# Fitting a nanobody to a Niabella helix-turn-helix protein

The target is an HTH cro/C1-type domain-containing protein from Niabella, or possibly one domain of it. Its binding site spans helices and loops, mixing charged, polar and hydrophobic side chains.

Target sequence: MLLTGIAIVAKQLREKLGLSQEEVVNDIKIKTDISIHIGRIETAVGNISVSNLSLLCEYYNISLSKFMTKVEEAMKKIKRQK

Starting nanobody: QVQLVESGGGLVQAGGSLRLSCAASGSDSNILVMGWYRQAPGKQRELVAAIGLSGSTKYADSVKGRFTLSRDNAKNTVYLQMNSLKPEDTAVYYCNVRTSEEYWGQGTQVTVSS

Predicted starting complex, target first:
């Protein structure tokens, strides 16, 4: 459920900022010239490379360790709802 | 921590213009969203306009076509050009900046007389 946890946390960070998925894609593209498929990440459709995860964390001003801590918290909540 | 310095408010006649500025300092973090909210007496604070890193903007319906938001990323400064001002635009205008956290300015009064 790692990808589901990542999707949950990425969506929470974006929504807290009031940004659309398209706005995040455009912001990262302009800053880095890299296209990160935010929609696929937030629906857990495919893997994310470690380098793209790092870029996403940098964009959101969150360390990779803090991001993954939030991911683990989200994964625990999913388990408890079974 | 982010510090916000607002300027440019004041009194203006209806149909006139004002330009608000807000400079953000004190952070190594990306400033992801900059913008303005306003609050008239007895009303809730409402979004006026917001702008992202790429320059993508959002405007309240009540200000579309009259207000223009821009940002200078080198200076971490956002500008609100307010044209064709109406008495209904009278409010305290608050700079809002978002990184991983949200920051607010002290507010600047804009008063539009008829």
């Amino acid at each position: 459920m790692l990808l589901t946890g990542i999707a949950i946390v990425a969506k929470q960070l974006r929504e807290k900022l009031g940004l659309s998925q398209e706005e995040v894609v455009n912001d990262i593209k302009i800053k880095t010239d890299i296209s990160i498929h935010i929609g696929r990440i937030e629906t857990a459709v495919g893997n994310i490379s470690v380098s793209n995860l790092s870029l996403l964390c940098e964009y959101y001003n969150i360390s990779l360790s803090k991001f993954m801590t939030k991911v683990e918290e989200a994964m625990k909540k999913i388990k408890r709802q079974k | 921590q982010v510090q916000l310095v607002e300027s440019g408010g004041g009194l203006v006649q209806a149909g006139g213009s004002l330009r608000l500025s807000c400079a953000a300092s004190g952070s190594d973090s990306n400033i992801l969203v900059m913008g303005w909210y306003r609050q008239a007496p007895g009303k809730q604070r409402e979004l006026v306009a917001a702008i992202g890193l790429s320059g993508s903007t959002k405007y309240a319906d009540s200000v579309k076509g009259r207000f223009t938001l821009s940002r200078d990323n080198a200076k971490n400064t956002v500008y609100l050009q307010m044209n064709s001002l109406k008495p209904e635009d009278t409010a305290v205008y608050y700079c809002n900046v978002r990184t991983s956290e949200e920051y607010w300015g002290q507010g600047t009064q804009v008063t539009v007389s008829s």

Numbering runs sequentially along each chain and follows no antibody scheme. All edits fall in the binder's three loops, CDR1, CDR2 and CDR3. Every structure and outcome here comes from computation, with nothing measured in the laboratory.

## The loops facing the target's acidic helix and Asn61

Problem: Binder Lys58, in CDR2, forms a salt bridge with target Glu23 and hydrogen-bonds to the Gly18 backbone. What does K58A do?

Solution: The variant ranks far worse and cannot be placed reliably on the target. Alanine can form neither bond, which probably explains the drop.

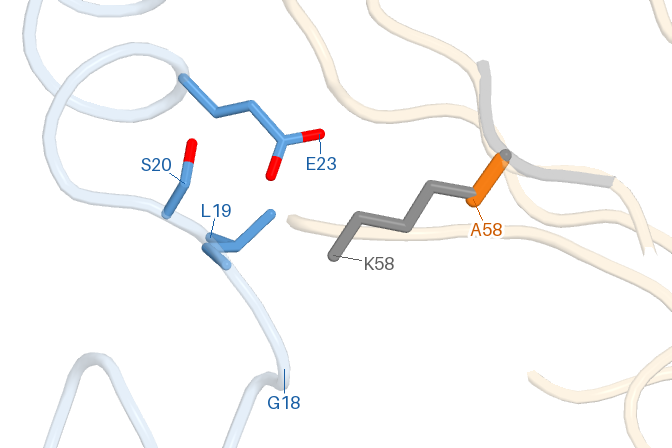
K58A overlaid on the earlier pose, with the old side chain gray, the new one orange, and target residues including Gly18 and Glu23 blue. The close-ups each come from a single predicted structure, whose polar contacts are dashed; a bond that most other predictions lack is treated as absent in the text.

Problem: In CDR1, Ser29 rests against target Asn61 and Val33 against Leu19, while Asn30 hydrogen-bonds to target Lys31, Glu58, Tyr59 and Asn61. How do S29F, N30H and V33P fare together?

Solution: They give a poorer predicted binder with an uncertain pose. Losing Asn30's bonds may contribute, but no edit is isolated.

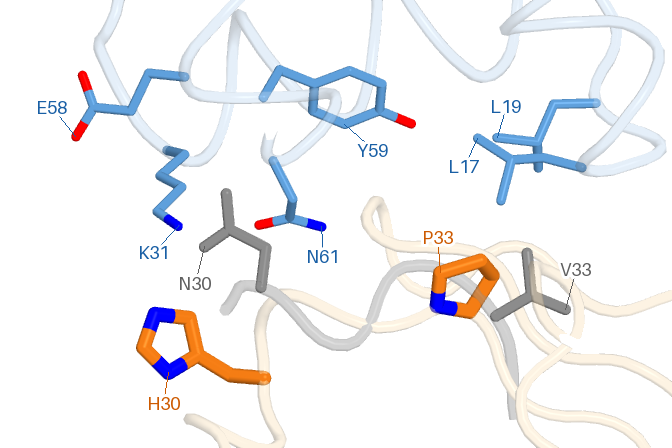
N30H and V33P overlaid on the earlier pose, near target Leu19, Lys31 and Asn61.

Problem: Binder Leu53, in CDR2, lies against target Asp27. What follows from L53R?

Solution: It ranks worse, and no dependable pose emerges. Arginine offers a charge opposite to the aspartate's, but perhaps fits this space poorly.

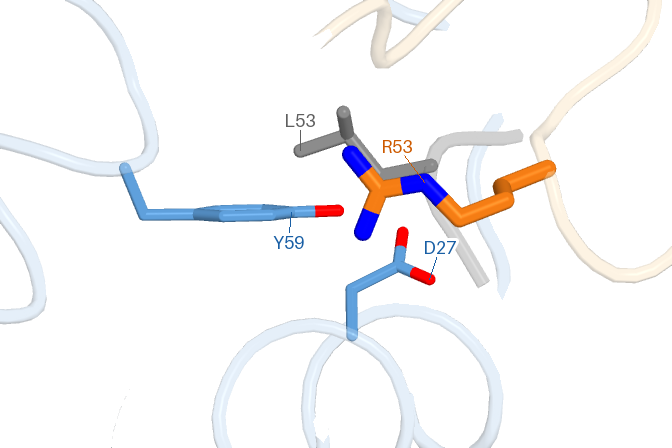
L53R beside target Asp27 and Tyr59.

Problem: Binder Ser29 and CDR3's Ser100 both touch target Asn61, and CDR2's Ser56 hydrogen-bonds to target Glu23. What about S29A, S56D and S100T?

Solution: This combination ranks far worse, with its placement unresolved. Repulsion between Asp56 and target Glu23 is plausible, though the other edits may matter too.

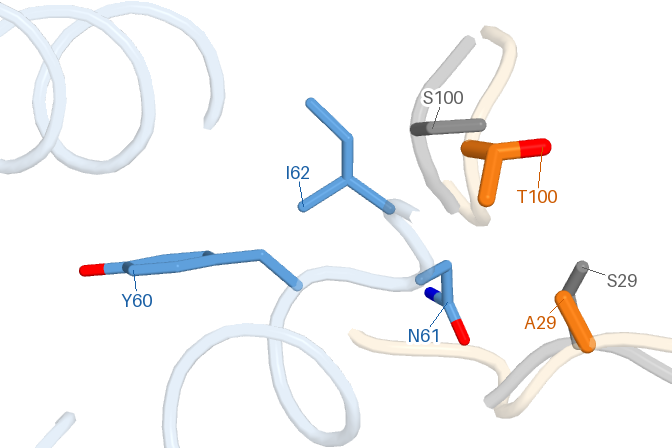
S100T and S29A overlaid on the earlier pose, near target Tyr60 and Asn61.

Problem: Binder Leu32 contacts target Leu17, Tyr59 and Tyr60, Gly52 has no consistent partner, and Ser56 bonds to target Glu23. How does a variant with L32I, G52N and S56G compare?

Solution: It is a far better predicted binder and becomes the running best. Ile32 keeps target Leu17 and Tyr59, while Gly56 only grazes Glu23. Asn52 meets target Asp27 and hydrogen-bonds to it, as does the backbone of binder Leu53. These added bonds may drive the gain, but the three edits share the credit.

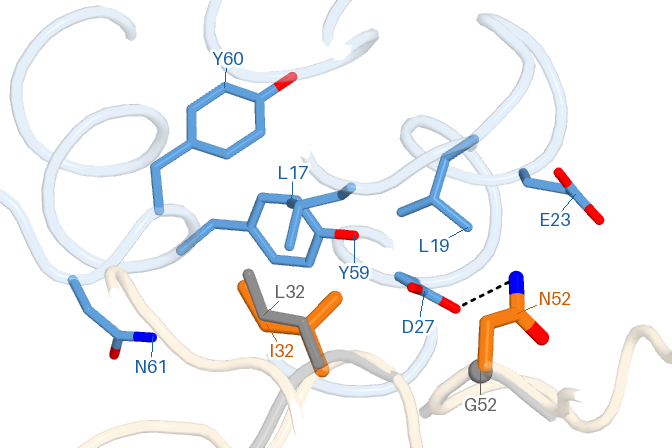
L32I and G52N with target Leu17, Asp27 and Tyr59.

## The bonds around target Asp27 and Lys31

Problem: Binder Ser54 sits against target Asn26 and Asp27, bonding to Asp27 through both backbone and side chain. What happens with S54L?

Solution: The design ranks far worse and lacks a trustworthy pose. Leucine adds bulk and removes the bonding hydroxyl, and either could be responsible.

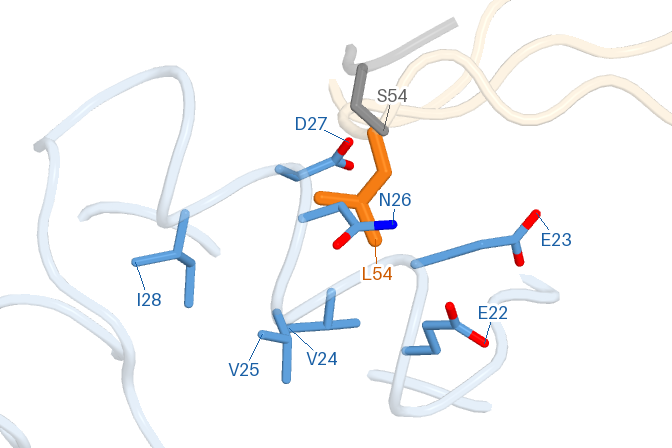
S54L overlaid on the earlier pose, beside target Asn26 and Asp27.

Problem: Binder Ile32 touches target Leu17 and Tyr59, Ser54 bonds to Asp27, and Ser100 brushes target Lys16, Tyr60 and Asn61. Where do I32D, S54T and S100D lead?

Solution: The result is a far poorer predicted binder with no clear placement. Putting a charge against hydrophobic residues at position 32 is one possible cost among the three edits.

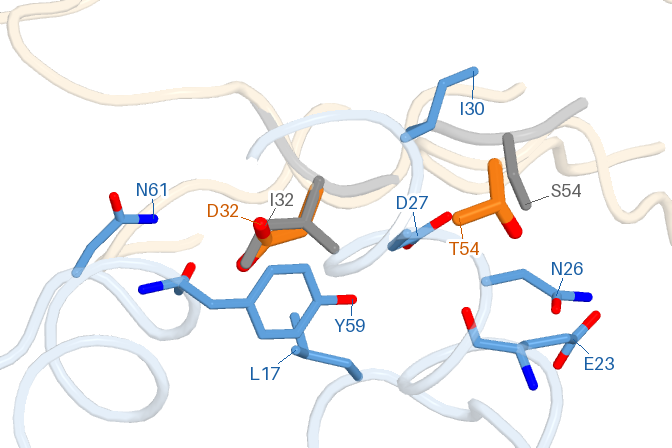
I32D and S54T overlaid on the earlier pose, near target Leu17, Asp27 and Tyr59.

Problem: Binder Asn30 hydrogen-bonds to target Lys31 and the backbones of Glu58 and Tyr59, while its own backbone bonds to Asn61. What does N30L do?

Solution: It ranks far worse. Leu30 still touches target Lys31 and keeps the backbone bond, but the side-chain bonds vanish, and binder Leu53 loses target Tyr59. Hydrophobic contact apparently cannot replace the amide's bonds.

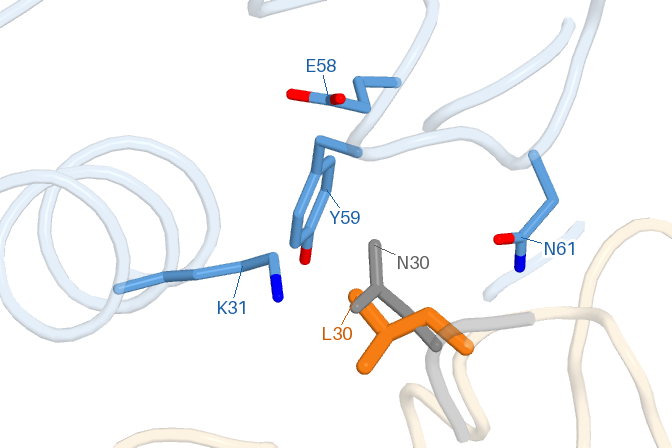
N30L among target Lys31, Glu58, Tyr59 and Asn61.

Problem: Binder Ser29 leans on target Asn61. How does S29D fare?

Solution: This variant ranks better and is carried forward. Asp29 keeps that contact, and neighboring Asn30 gains another hydrogen bond to target Asn61, so the benefit may be indirect.

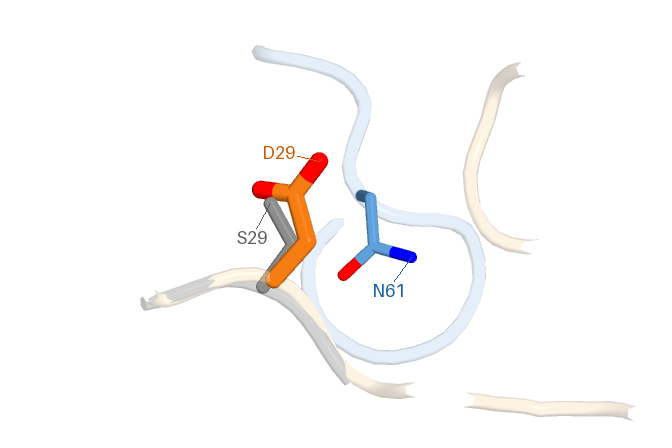
S29D beside target Asn61.

Problem: Binder Thr99, in CDR3, only skims target Leu17 and Asn61. What comes of T99N?

Solution: The design ranks worse. Asn99 skims the same residues, so the contacts do not explain why.

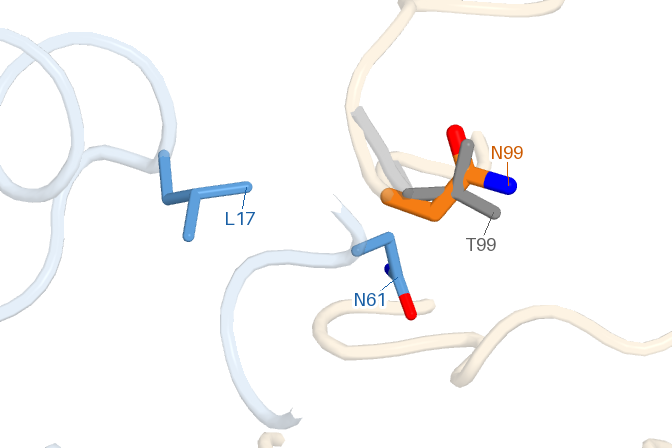
T99N near target Leu17 and Asn61.

Problem: Binder Ser54 touches target Asn26 and hydrogen-bonds to Asp27. What is the effect of S54E?

Solution: A far poorer predicted binder results, with no reliable pose. Glutamate may be repelled by Asp27, but since neutral leucine also fares badly, size or the missing hydroxyl is the likelier common cause.

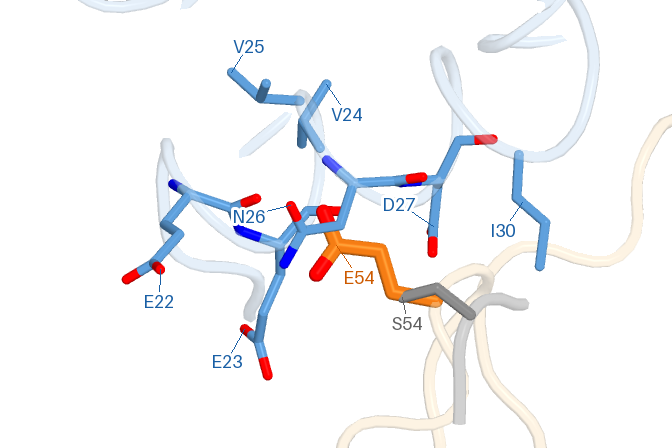
S54E overlaid on the earlier pose, near target Glu23, Asn26 and Asp27.

Problem: Binder Asn30 now bonds through its side chain to target Lys31, Glu58, Tyr59 and Asn61. How does N30R compare?

Solution: It ranks worse. Arg30 retains only the bond to the Glu58 backbone and its own backbone bond to Asn61, and binder Leu53 loses target Lys31. Like leucine, arginine seems unable to reproduce asparagine's compact network.

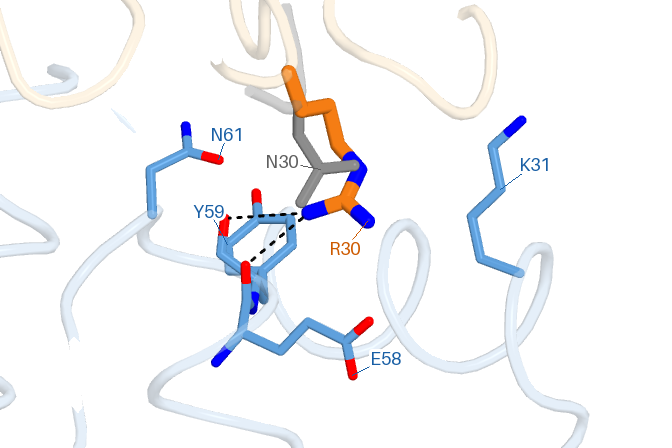
N30R among target Lys31, Glu58, Tyr59 and Asn61.

## The surface around target Leu17

Problem: Binder Ile32 contacts target Leu17 and Tyr59, Asn52 bonds to target Asp27, and Thr99 grazes Leu17 and Asn61. What do I32Y, N52S and T99W do together?

Solution: They rank far worse, leaving the pose in doubt. The aromatic rings may crowd the interface, or serine may fall short of Asp27; these effects cannot be separated.

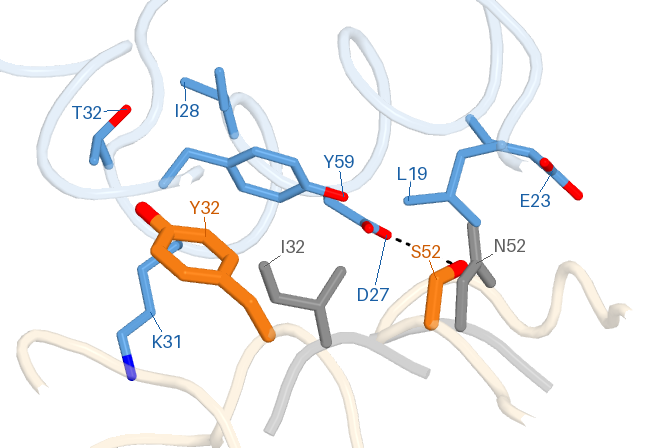
I32Y and N52S with target Leu19, Asp27 and Tyr59.

Problem: In the running best, Ser100 touches target Asn61 and bonds through its backbone to target Lys16. What about S100P?

Solution: It is a better predicted binder and becomes the running best. Pro100 nestles against target Leu13, Lys16, Leu17 and Tyr60, a largely hydrophobic surface that probably suits its ring. Binder Val33 gains target Leu17, Asn52 gains Leu19, and Arg98 shifts its bond from the Leu17 backbone to that of Lys16. These changes seem to outweigh losing binder Lys58's salt bridge and Ser54's packing against target Asp27.

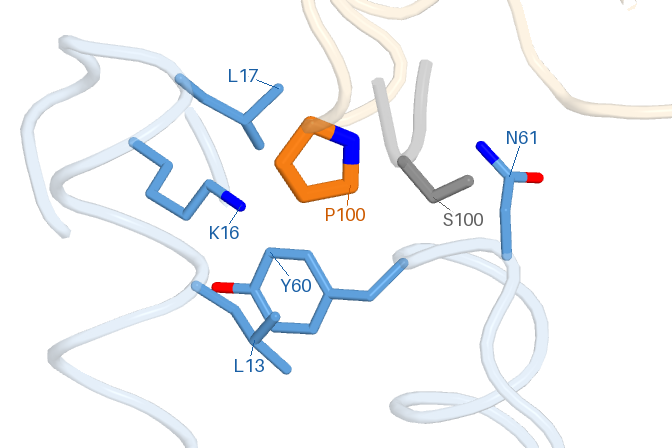
S100P with target Leu13, Lys16, Leu17 and Tyr60.

Problem: Binder Asp29 touches target Asn61, Arg98 bonds to the target's Lys16 backbone and lies along Leu17, and Pro100 covers the hydrophobic patch. How do D29F, R98A and P100S fare?

Solution: The variant ranks far worse. Phe29 finds no lasting contact, Ala98 scarcely reaches Leu17, and Ser100 trades the patch for a bond to the Asn61 backbone. Binder Asn30 and Thr99 each lose a bond to Asn61, and Asn52 loses target Leu19. Removing two favorable residues probably contributes, leaving Arg98's share unknown.

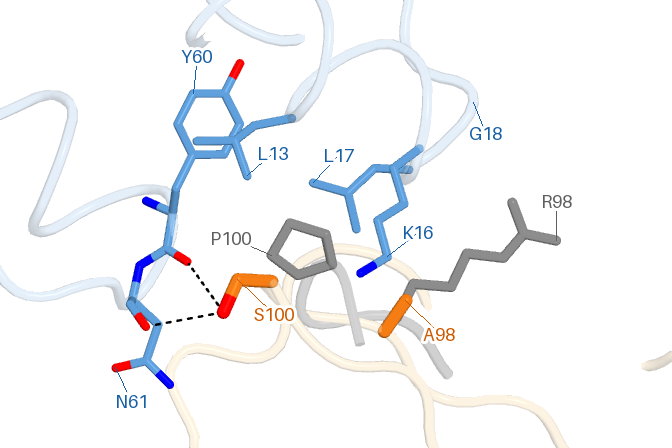
P100S and R98A near target Lys16, Leu17, Tyr60 and Asn61.

## CDR2 against target Asp27

Problem: Binder Leu53 fits against target Asp27, Lys31 and Tyr59, with its backbone bonded to Asp27. What does L53H do?

Solution: It yields a far poorer predicted binder. His53 keeps only Lys31, and although binder Ser54 regains packing against Asp27, Asn30 loses its bonds to target Lys31, Glu58 and Tyr59. Leucine's shape may help seat both CDR1 and CDR2, consistent with arginine also ranking worse here.

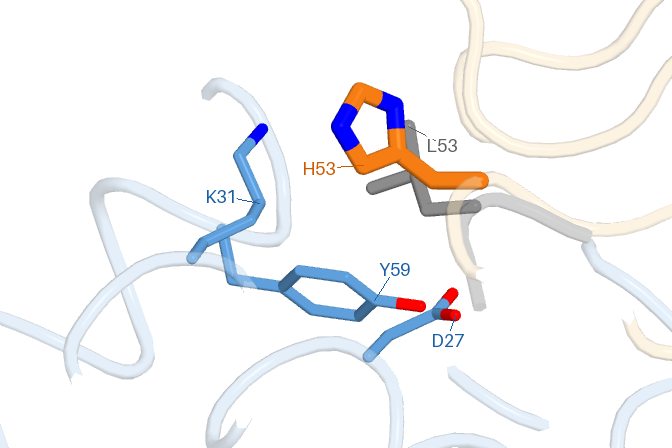
L53H among target Asp27, Lys31 and Tyr59.

Problem: Binder Asn52 touches target Leu19 and hydrogen-bonds to Asp27. How does N52V compare?

Solution: It ranks far worse. Val52 touches Asp27 without bonding and loses Leu19. Binder Leu53 loses target Lys31, Ser54 regains packing against Asp27, and Arg98's bond returns to the Leu17 backbone. This single edit suggests that the amide at position 52 matters in itself.

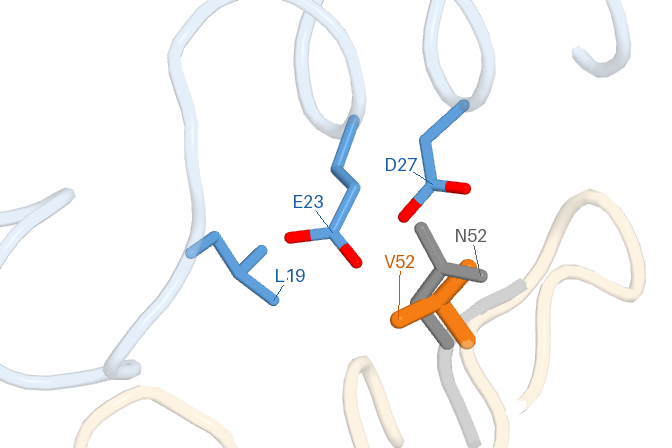
N52V with target Leu19, Glu23 and Asp27.

## The whole interface

The overall best design carries S29D, L32I, G52N, S56G and S100P. It ranks far better than the start, and its interface is predicted with confidence.

Final nanobody: QVQLVESGGGLVQAGGSLRLSCAASGSDDNIIVMGWYRQAPGKQRELVAAINLSGGTKYADSVKGRFTLSRDNAKNTVYLQMNSLKPEDTAVYYCNVRTPEEYWGQGTQVTVSS

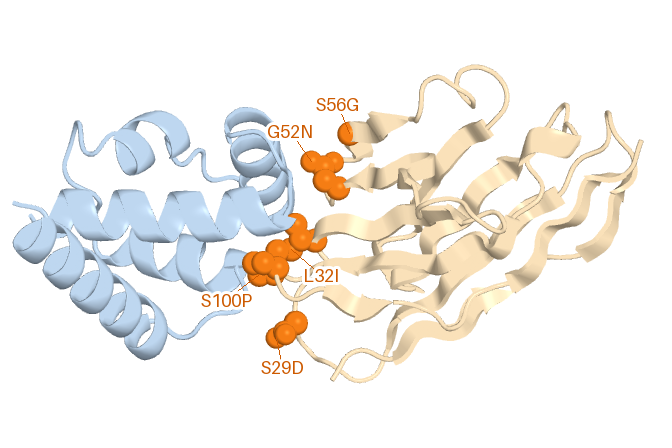
The final complex, with the target pale blue, the binder pale orange, and side chains that differ from the start as orange spheres.

The predictions favor compact hydrogen-bonding side chains flanked by modest hydrophobic ones. In CDR2, Asn52, Leu53 and Ser54 surround target Asp27 with an amide, backbone bonds and a hydroxyl, while the leucine reaches target Lys31 and Tyr59. Lysine is preferred to alanine at binder position 58, although only its bond to target Gly18 remains in the final model.

In CDR1, the models favor Asn30 to link target Lys31, Glu58, Tyr59 and Asn61, with aspartate beside it at position 29. Binder Ile32 and Val33 cover target Leu17, Leu19 and Tyr59, though neither is tested alone. In CDR3, proline at 100 suits the hydrophobic patch, threonine outranks asparagine at 99, and Arg98 bonds to the target's backbone.

The predictions argue against replacing Asn30 or Asn52, enlarging Ser54, or exchanging Leu53 for arginine or histidine. More tentatively, since the evidence comes from combined edits, they disfavor aspartate at binder positions 32 and 56 and aromatic rings at 29, 32 and 99.